Designing a minibinder against a bacterial IS200/IS605 family transposase

The target is a bacterial IS200/IS605 family transposase, or possibly one domain of it.

Target sequence: MGSTHSSLHYHLVFSTRKRESWFEADFRPPLFAYLGGVVRGLKGVPHAVGGVADHVHLLVGLRPAHCLSDFMRDLKADSSKWIKGKLQRKAFGWQSGYGAFSVGAPDLEKVRQYVLSQEEHHRKLSFEDEYLAFLRRGLVEYDERYLWG

Starting binder sequence: DEAREEAAKEAIRLFKEAYEEAGGNIDKALFILEVRAARNGYEPKKVKLMFEEAKKILKDNEDAVDQLDKFALGYEFVPETQGDAPPFKELRER

Co-folded model of the target and the binder:
Amino acid sequence: MGSTHSSLHYHLVFSTRKRESWFEADFRPPLFAYLGGVVRGLKGVPHAVGGVADHVHLLVGLRPAHCLSDFMRDLKADSSKWIKGKLQRKAFGWQSGYGAFSVGAPDLEKVRQYVLSQEEHHRKLSFEDEYLAFLRRGLVEYDERYLWG
Amino acid sequence: DEAREEAAKEAIRLFKEAYEEAGGNIDKALFILEVRAARNGYEPKKVKLMFEEAKKILKDNEDAVDQLDKFALGYEFVPETQGDAPPFKELRER
């Protein structure tokens, strides 16, 4: 192939609709495996997947050919279908948006550990405060009325 | 060869146990197996064999087969679990 070389990594975050607590502890490990599988099926690299009852974090590597918005749409649509089937609940849904934050190569291990430590972080910091911190640190403008919906 | 044959027999046994526990409901049986695989850190080869048994029942249900393939793909490349729970491949005697 050609000589194109890239290091394109994203920390992805999205919650269930209205922050509803759908993911019980026993559900999380198979959920993380499935999310990783969808990322691989979309030709991405799942470096880490984590989450708690109402949201997930992924650290992924993407190729220059990936369109981030298409990738996120497909990831959320596929996983939503899987989750609805496994929970036998048509009411399940993801929030309509997502957070995506670029991650430089020197920070990959730190972010990876952060993604893998979500249950510990949940004990210390609310998801709302966490997500707002990521938006501010990423210099992202936002409207609080539309964060989760 | 003998180790491979034993792994296949074990995989078939594990599938049948989950299928009976699920009362013959293939969707429920698959979820039981997915949870058990993730919690107990089954070898990916064993997970693949269990799912081959399930595919015989799923037949032409393309969506179910596709989902099973994606789970298996992610399971082979499963990242560590977070917090106090052990990672998939470290679901060991704790």

All structures and outcomes here are computed predictions, and none is a laboratory measurement.

1. With E34W, predicted affinity falls relative to the starting design, which is kept. Glu34, on the binder's second helix, forms a salt bridge with target Lys86. Tryptophan gives that up to lie against target Pro30 and Ala33. The binder shifts, making some new contacts but pulling its Ala38 off target Pro29. The added nonpolar contact apparently does not repay those losses.

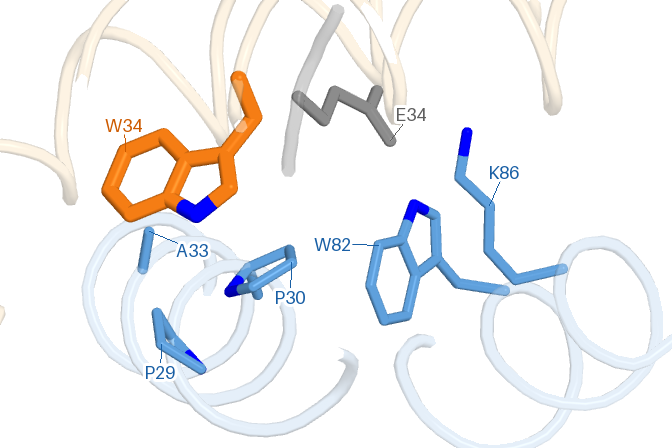
E34W near target Pro30, Ala33 and Lys86, with the old side chain in gray, the new one in orange and target residues in blue. In every panel, a dashed line is a polar contact in that particular model; only those that persist from model to model count as bonds in the text.

2. D27W and V35P together are strongly disfavored by the calculation. Both sit on the second helix, where Asp27 grazes target Lys86 and Val35 lightly brushes target Asp26 and Pro30. The mutant cannot be placed reliably on the target, so its contacts are unknown. Proline may disrupt the helix, but its effect cannot be separated from the tryptophan's.

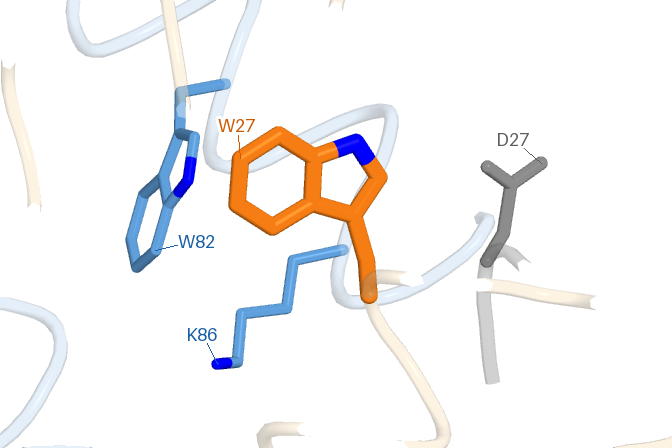
D27W beside target Trp82 and Lys86.

3. Q67L is predicted to destabilize the complex greatly. Gln67, on the binder's fourth helix, rests against target Tyr34 and Trp82, and with leucine no dependable binding mode emerges. Aromatic neighbors might seem to invite a hydrophobic residue, but this spot may need glutamine's slimmer shape or polar tip.

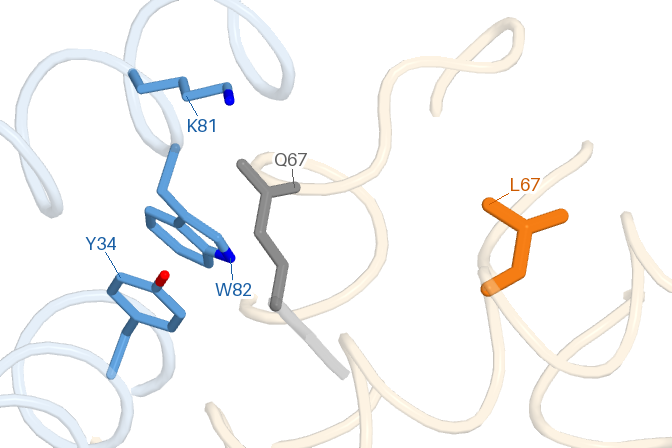
Q67L overlaid on the earlier design's pose, with target Tyr34, Lys81 and Trp82.

4. Pairing Q67L with K70M makes predicted affinity drop sharply, and the binder's placement is again uncertain. Binder Lys70, a turn beyond Gln67, lies against target Tyr34 and forms a salt bridge with target Asp78. Methionine has no charge to offer that partner. Since Q67L is already very costly alone, this mutant says little about K70M itself.

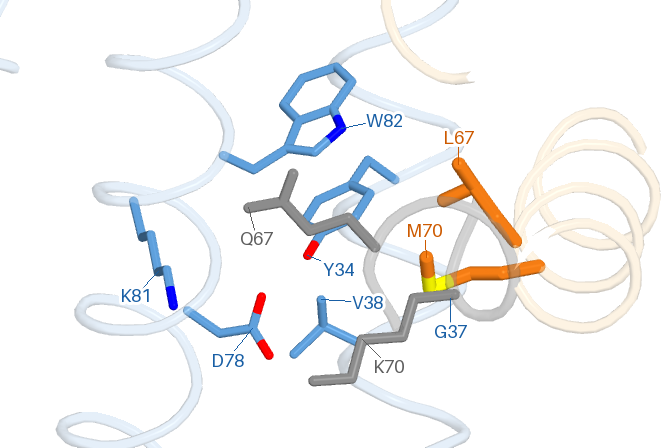
Q67L and K70M among target Tyr34, Val38, Asp78 and Trp82.

5. The combination of G74V and Q82K is computed to be highly unfavorable. On the fourth helix, Gly74 skims target Ala33, Gly36 and Gly37, while Gln82 touches target Leu116. No trustworthy arrangement is found for the mutant. Valine plausibly lacks room where the helices pass so closely, although the new lysine could also be responsible.

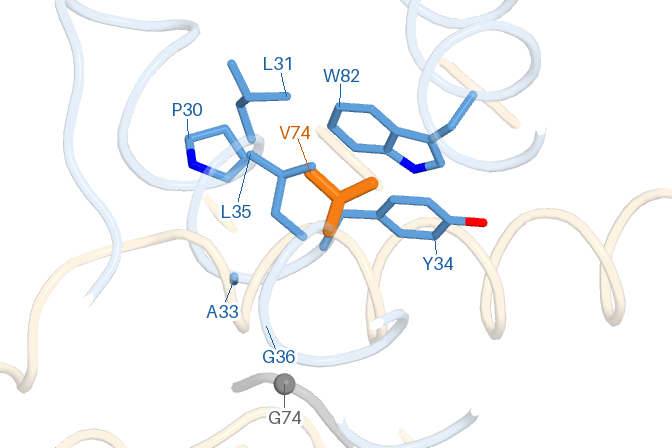
G74V superimposed on the earlier design's pose, near target Ala33, Tyr34 and Gly36.

6. D84E is favored by the calculation, and this mutant becomes the best design so far. The substitution lengthens an acidic side chain in a binder loop by one carbon. Neither aspartate nor glutamate makes a lasting contact with the target, so the contacts do not explain the gain.

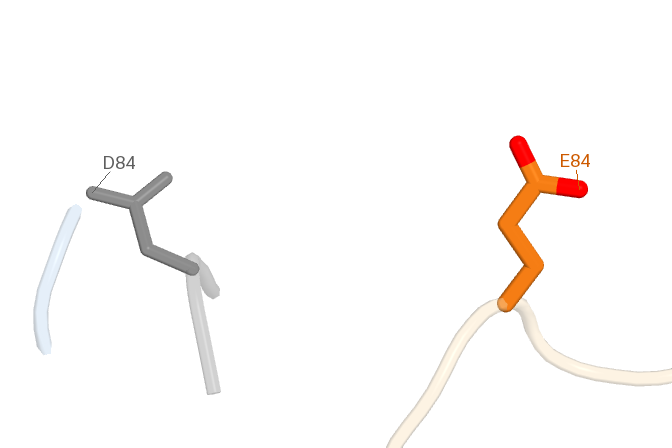
D84E with the old binder overlaid on the new pose and no target residue near enough to draw.

7. Adding E34W and F77M to the D84E design decreases predicted affinity steeply. Trp34 again trades the salt bridge to target Lys86 for nonpolar contacts, here with Pro29, Pro30 and Ala33. On the fourth helix, Met77 keeps phenylalanine's contact with target Pro46 and also reaches Val49. The binder moves, and its Gln67 leaves target Tyr34. The result fits a useful role for the salt bridge, but the share due to F77M is unknown.

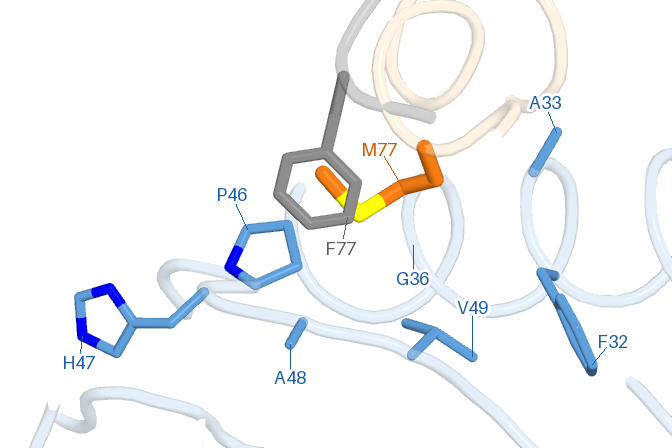
F77M near target Gly36, Pro46 and Val49.

8. Y75F leaves predicted affinity essentially unchanged and is not carried forward. With or without its hydroxyl, this fourth-helix ring only grazes target Ala33. The binder repositions so that its Phe31 meets target Pro30 and its Phe77 meets target Gly36 and Val49, while its Ala38 and Leu73 lose their packing against target Pro29 and Arg40, respectively. These changes may roughly cancel.

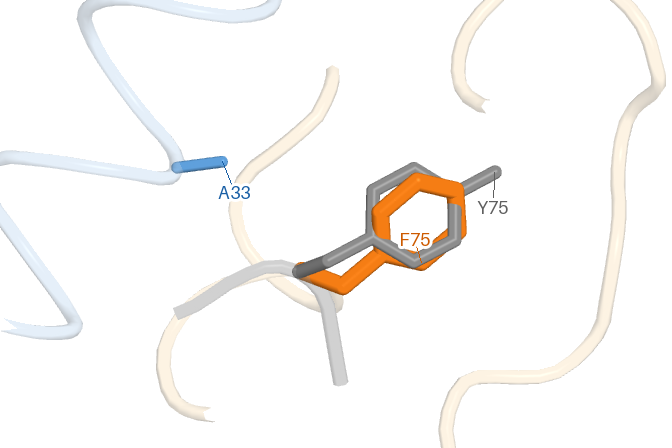
Y75F beside target Ala33.

9. F31E with Q67M is heavily disfavored by the calculation. Binder Phe31, on the second helix, nestles against target Phe27 and Lys86, and Gln67 against target Tyr34 and Trp82. The mutant has no reliable docked structure. Glutamate could in principle pair with Lys86, but it removes an aromatic contact, and methionine removes Gln67's amide. Either loss could matter.

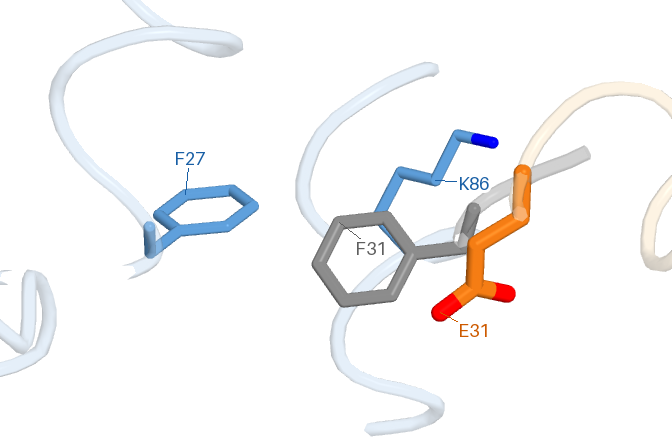
F31E next to target Phe27 and Lys86.

10. With D27N and F77W, predicted affinity rises, and both join D84E in the best design so far. Asn27 stays on the fringe of target Lys86, as aspartate does. Phe77 touches target Pro46, whereas Trp77 spans both Pro46 and Arg40 as the binder shifts. The broader ring is a plausible source of the gain, though neither substitution is tested alone.

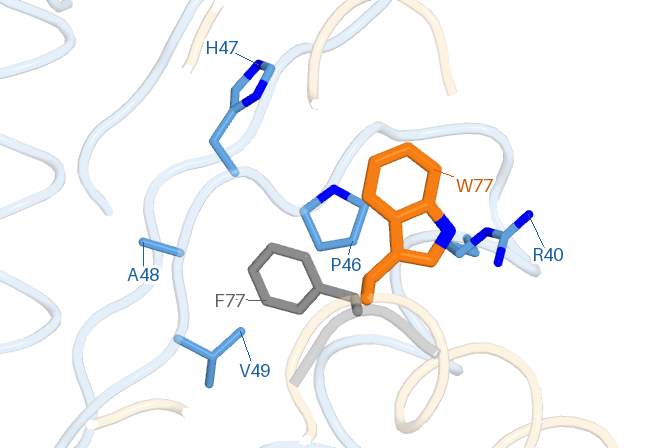
F77W with target Arg40, Pro46, Ala48 and Val49.

11. L73K is computed to be very unfavorable. Leu73, on the fourth helix, lies against target Arg40 and also hydrogen bonds to it through the backbone. Lysine keeps the hydrogen bond but loses the packing. It also puts a positive charge beside arginine, which probably causes repulsion.

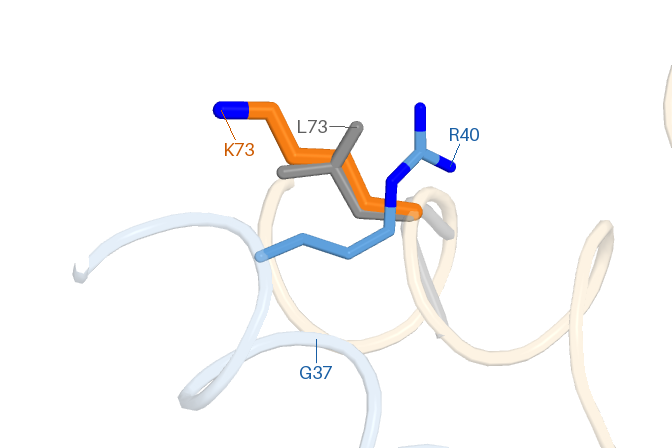
L73K beside target Gly37 and Arg40.

12. V47G plus T81V is predicted to destabilize the complex severely. Neither position, on the third and fourth helices respectively, holds a consistent target contact before or after. Elsewhere, binder Ala38 gains target Pro30 and binder Lys70 loses target Gly37, which hardly explains so large an effect. Glycine might weaken the binder's own fold, but that is conjecture.

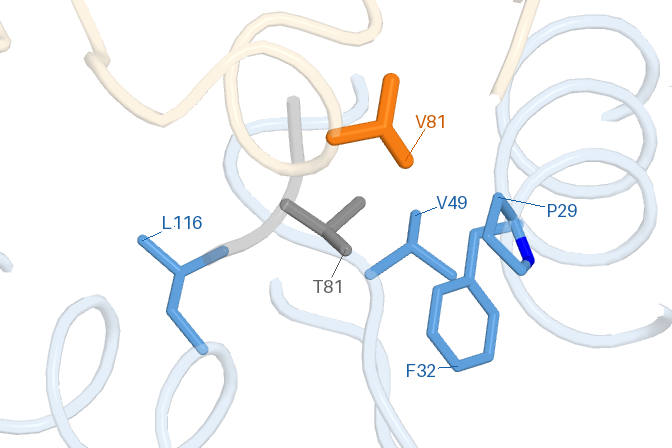
T81V with target Pro29, Phe32, Val49 and Leu116.

13. E2K and A38L increase predicted affinity, and both are carried into the best design so far. Position 2, on the first helix, has no stable target contact with either residue. On the second helix, Ala38 reaches only target Pro29, while Leu38 covers Pro29 and Pro30. The binder resettles, bringing its Phe31 onto target Pro30 and its Trp77 onto target Gly36 and Val49, though its Arg39 loses a salt bridge to target Asp26. Better coverage of the nonpolar proline rings is a reasonable explanation, but E2K may contribute.

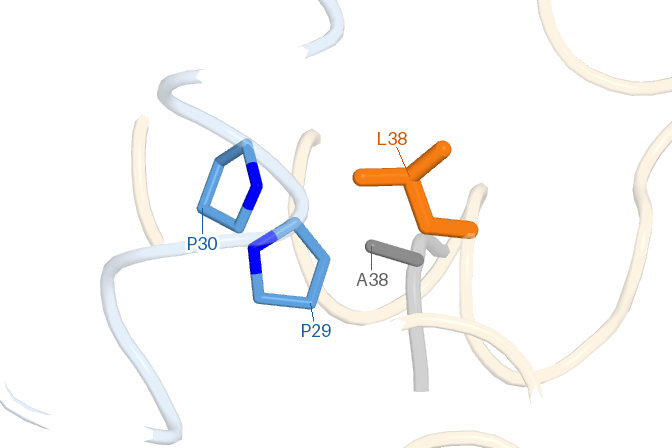
A38L against target Pro29 and Pro30.

14. When L73K is made in this updated design, predicted affinity falls a long way. Lys73 again retains the backbone hydrogen bond to target Arg40 without leucine's packing. The binder also shifts, separating its Val78 from target Ala33 and breaking hydrogen bonds from its Thr81 to target Arg112 and its Gln82 to the backbone of target Val49. The disturbance seems to spread along the fourth helix.

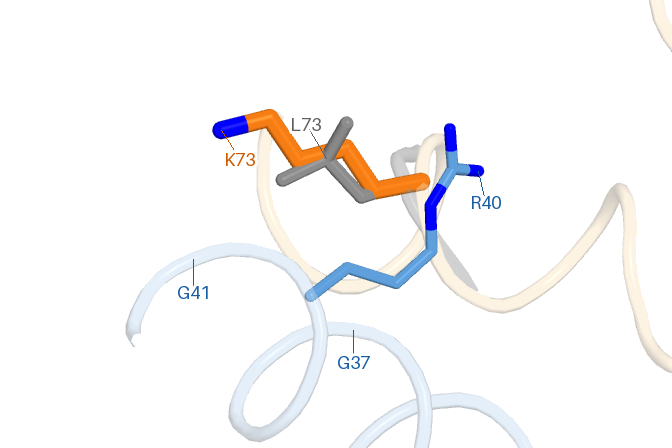
L73K near target Gly37, Arg40 and Gly41.

15. I26V combined with L73K is strongly disfavored by the calculation. Position 26, on the second helix, makes no persistent target contact either way. Here Lys73 keeps both the hydrogen bond and the packing with target Arg40. Binder Lys70 gains packing against target Asp78, but binder Phe71 loses target Tyr34 and binder Gln82 loses target Val49. Although I26V may play a part, charge repulsion fits all three L73K mutants better than lost packing at position 73 does.

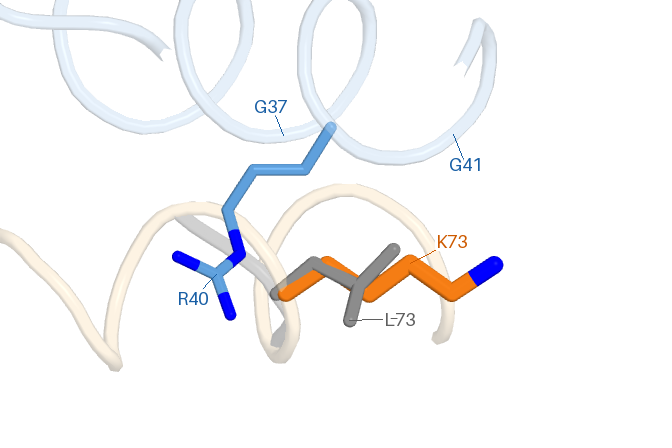
L73K with target Gly37, Arg40 and Gly41 around it.

The best design overall is mutant 13, which carries E2K, D27N, A38L, F77W and D84E. It is computed to be far more favorable than the start, and its interface is predicted with confidence.

Final binder sequence: DKAREEAAKEAIRLFKEAYEEAGGNINKALFILEVRALRNGYEPKKVKLMFEEAKKILKDNEDAVDQLDKFALGYEWVPETQGEAPPFKELRER

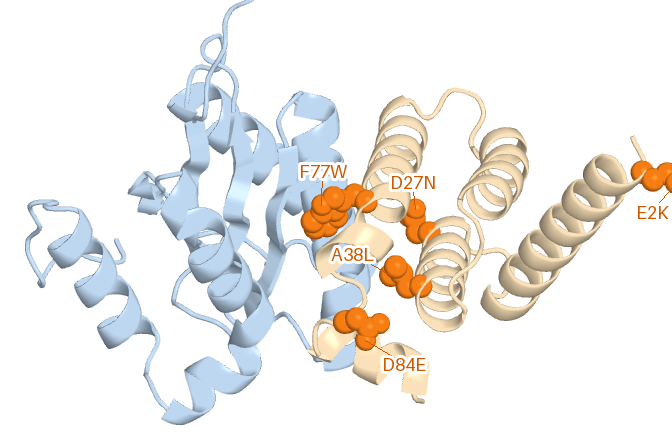
The whole final complex, with the target in pale blue, the binder in pale orange and side chains that differ from the start as orange spheres.

The predictions favor a binder that covers the target's nonpolar stretch from Phe27 to Tyr34. Binder Phe31 and Leu38 do this from the second helix, Phe71 and Val78 from the fourth, and Pro87, Phe88 and Leu91 from the fifth. A large aromatic at binder position 77 suits the surface formed by target Gly36, Pro46, Ala48 and Val49, with binder Gln82 hydrogen bonding to the same target strand. Leu38 and Trp77 each arrive with a second substitution, so their individual value is inferred. Glutamate is preferred to aspartate at binder position 84, for no visible reason.

Around that core, the calculations favor keeping binder Glu34 paired with target Lys86, Gln67 against target Tyr34 and Trp82, and an uncharged Leu73 against target Arg40. The best design also retains salt bridges from its Asp63 and Lys70 to target Lys81 and Asp78. The clearest things to avoid are lysine at 73, leucine at 67 and tryptophan at 34. On weaker evidence from paired substitutions, it also seems prudent to keep position 31 aromatic and position 74 small, and to avoid introducing proline or glycine into the helices.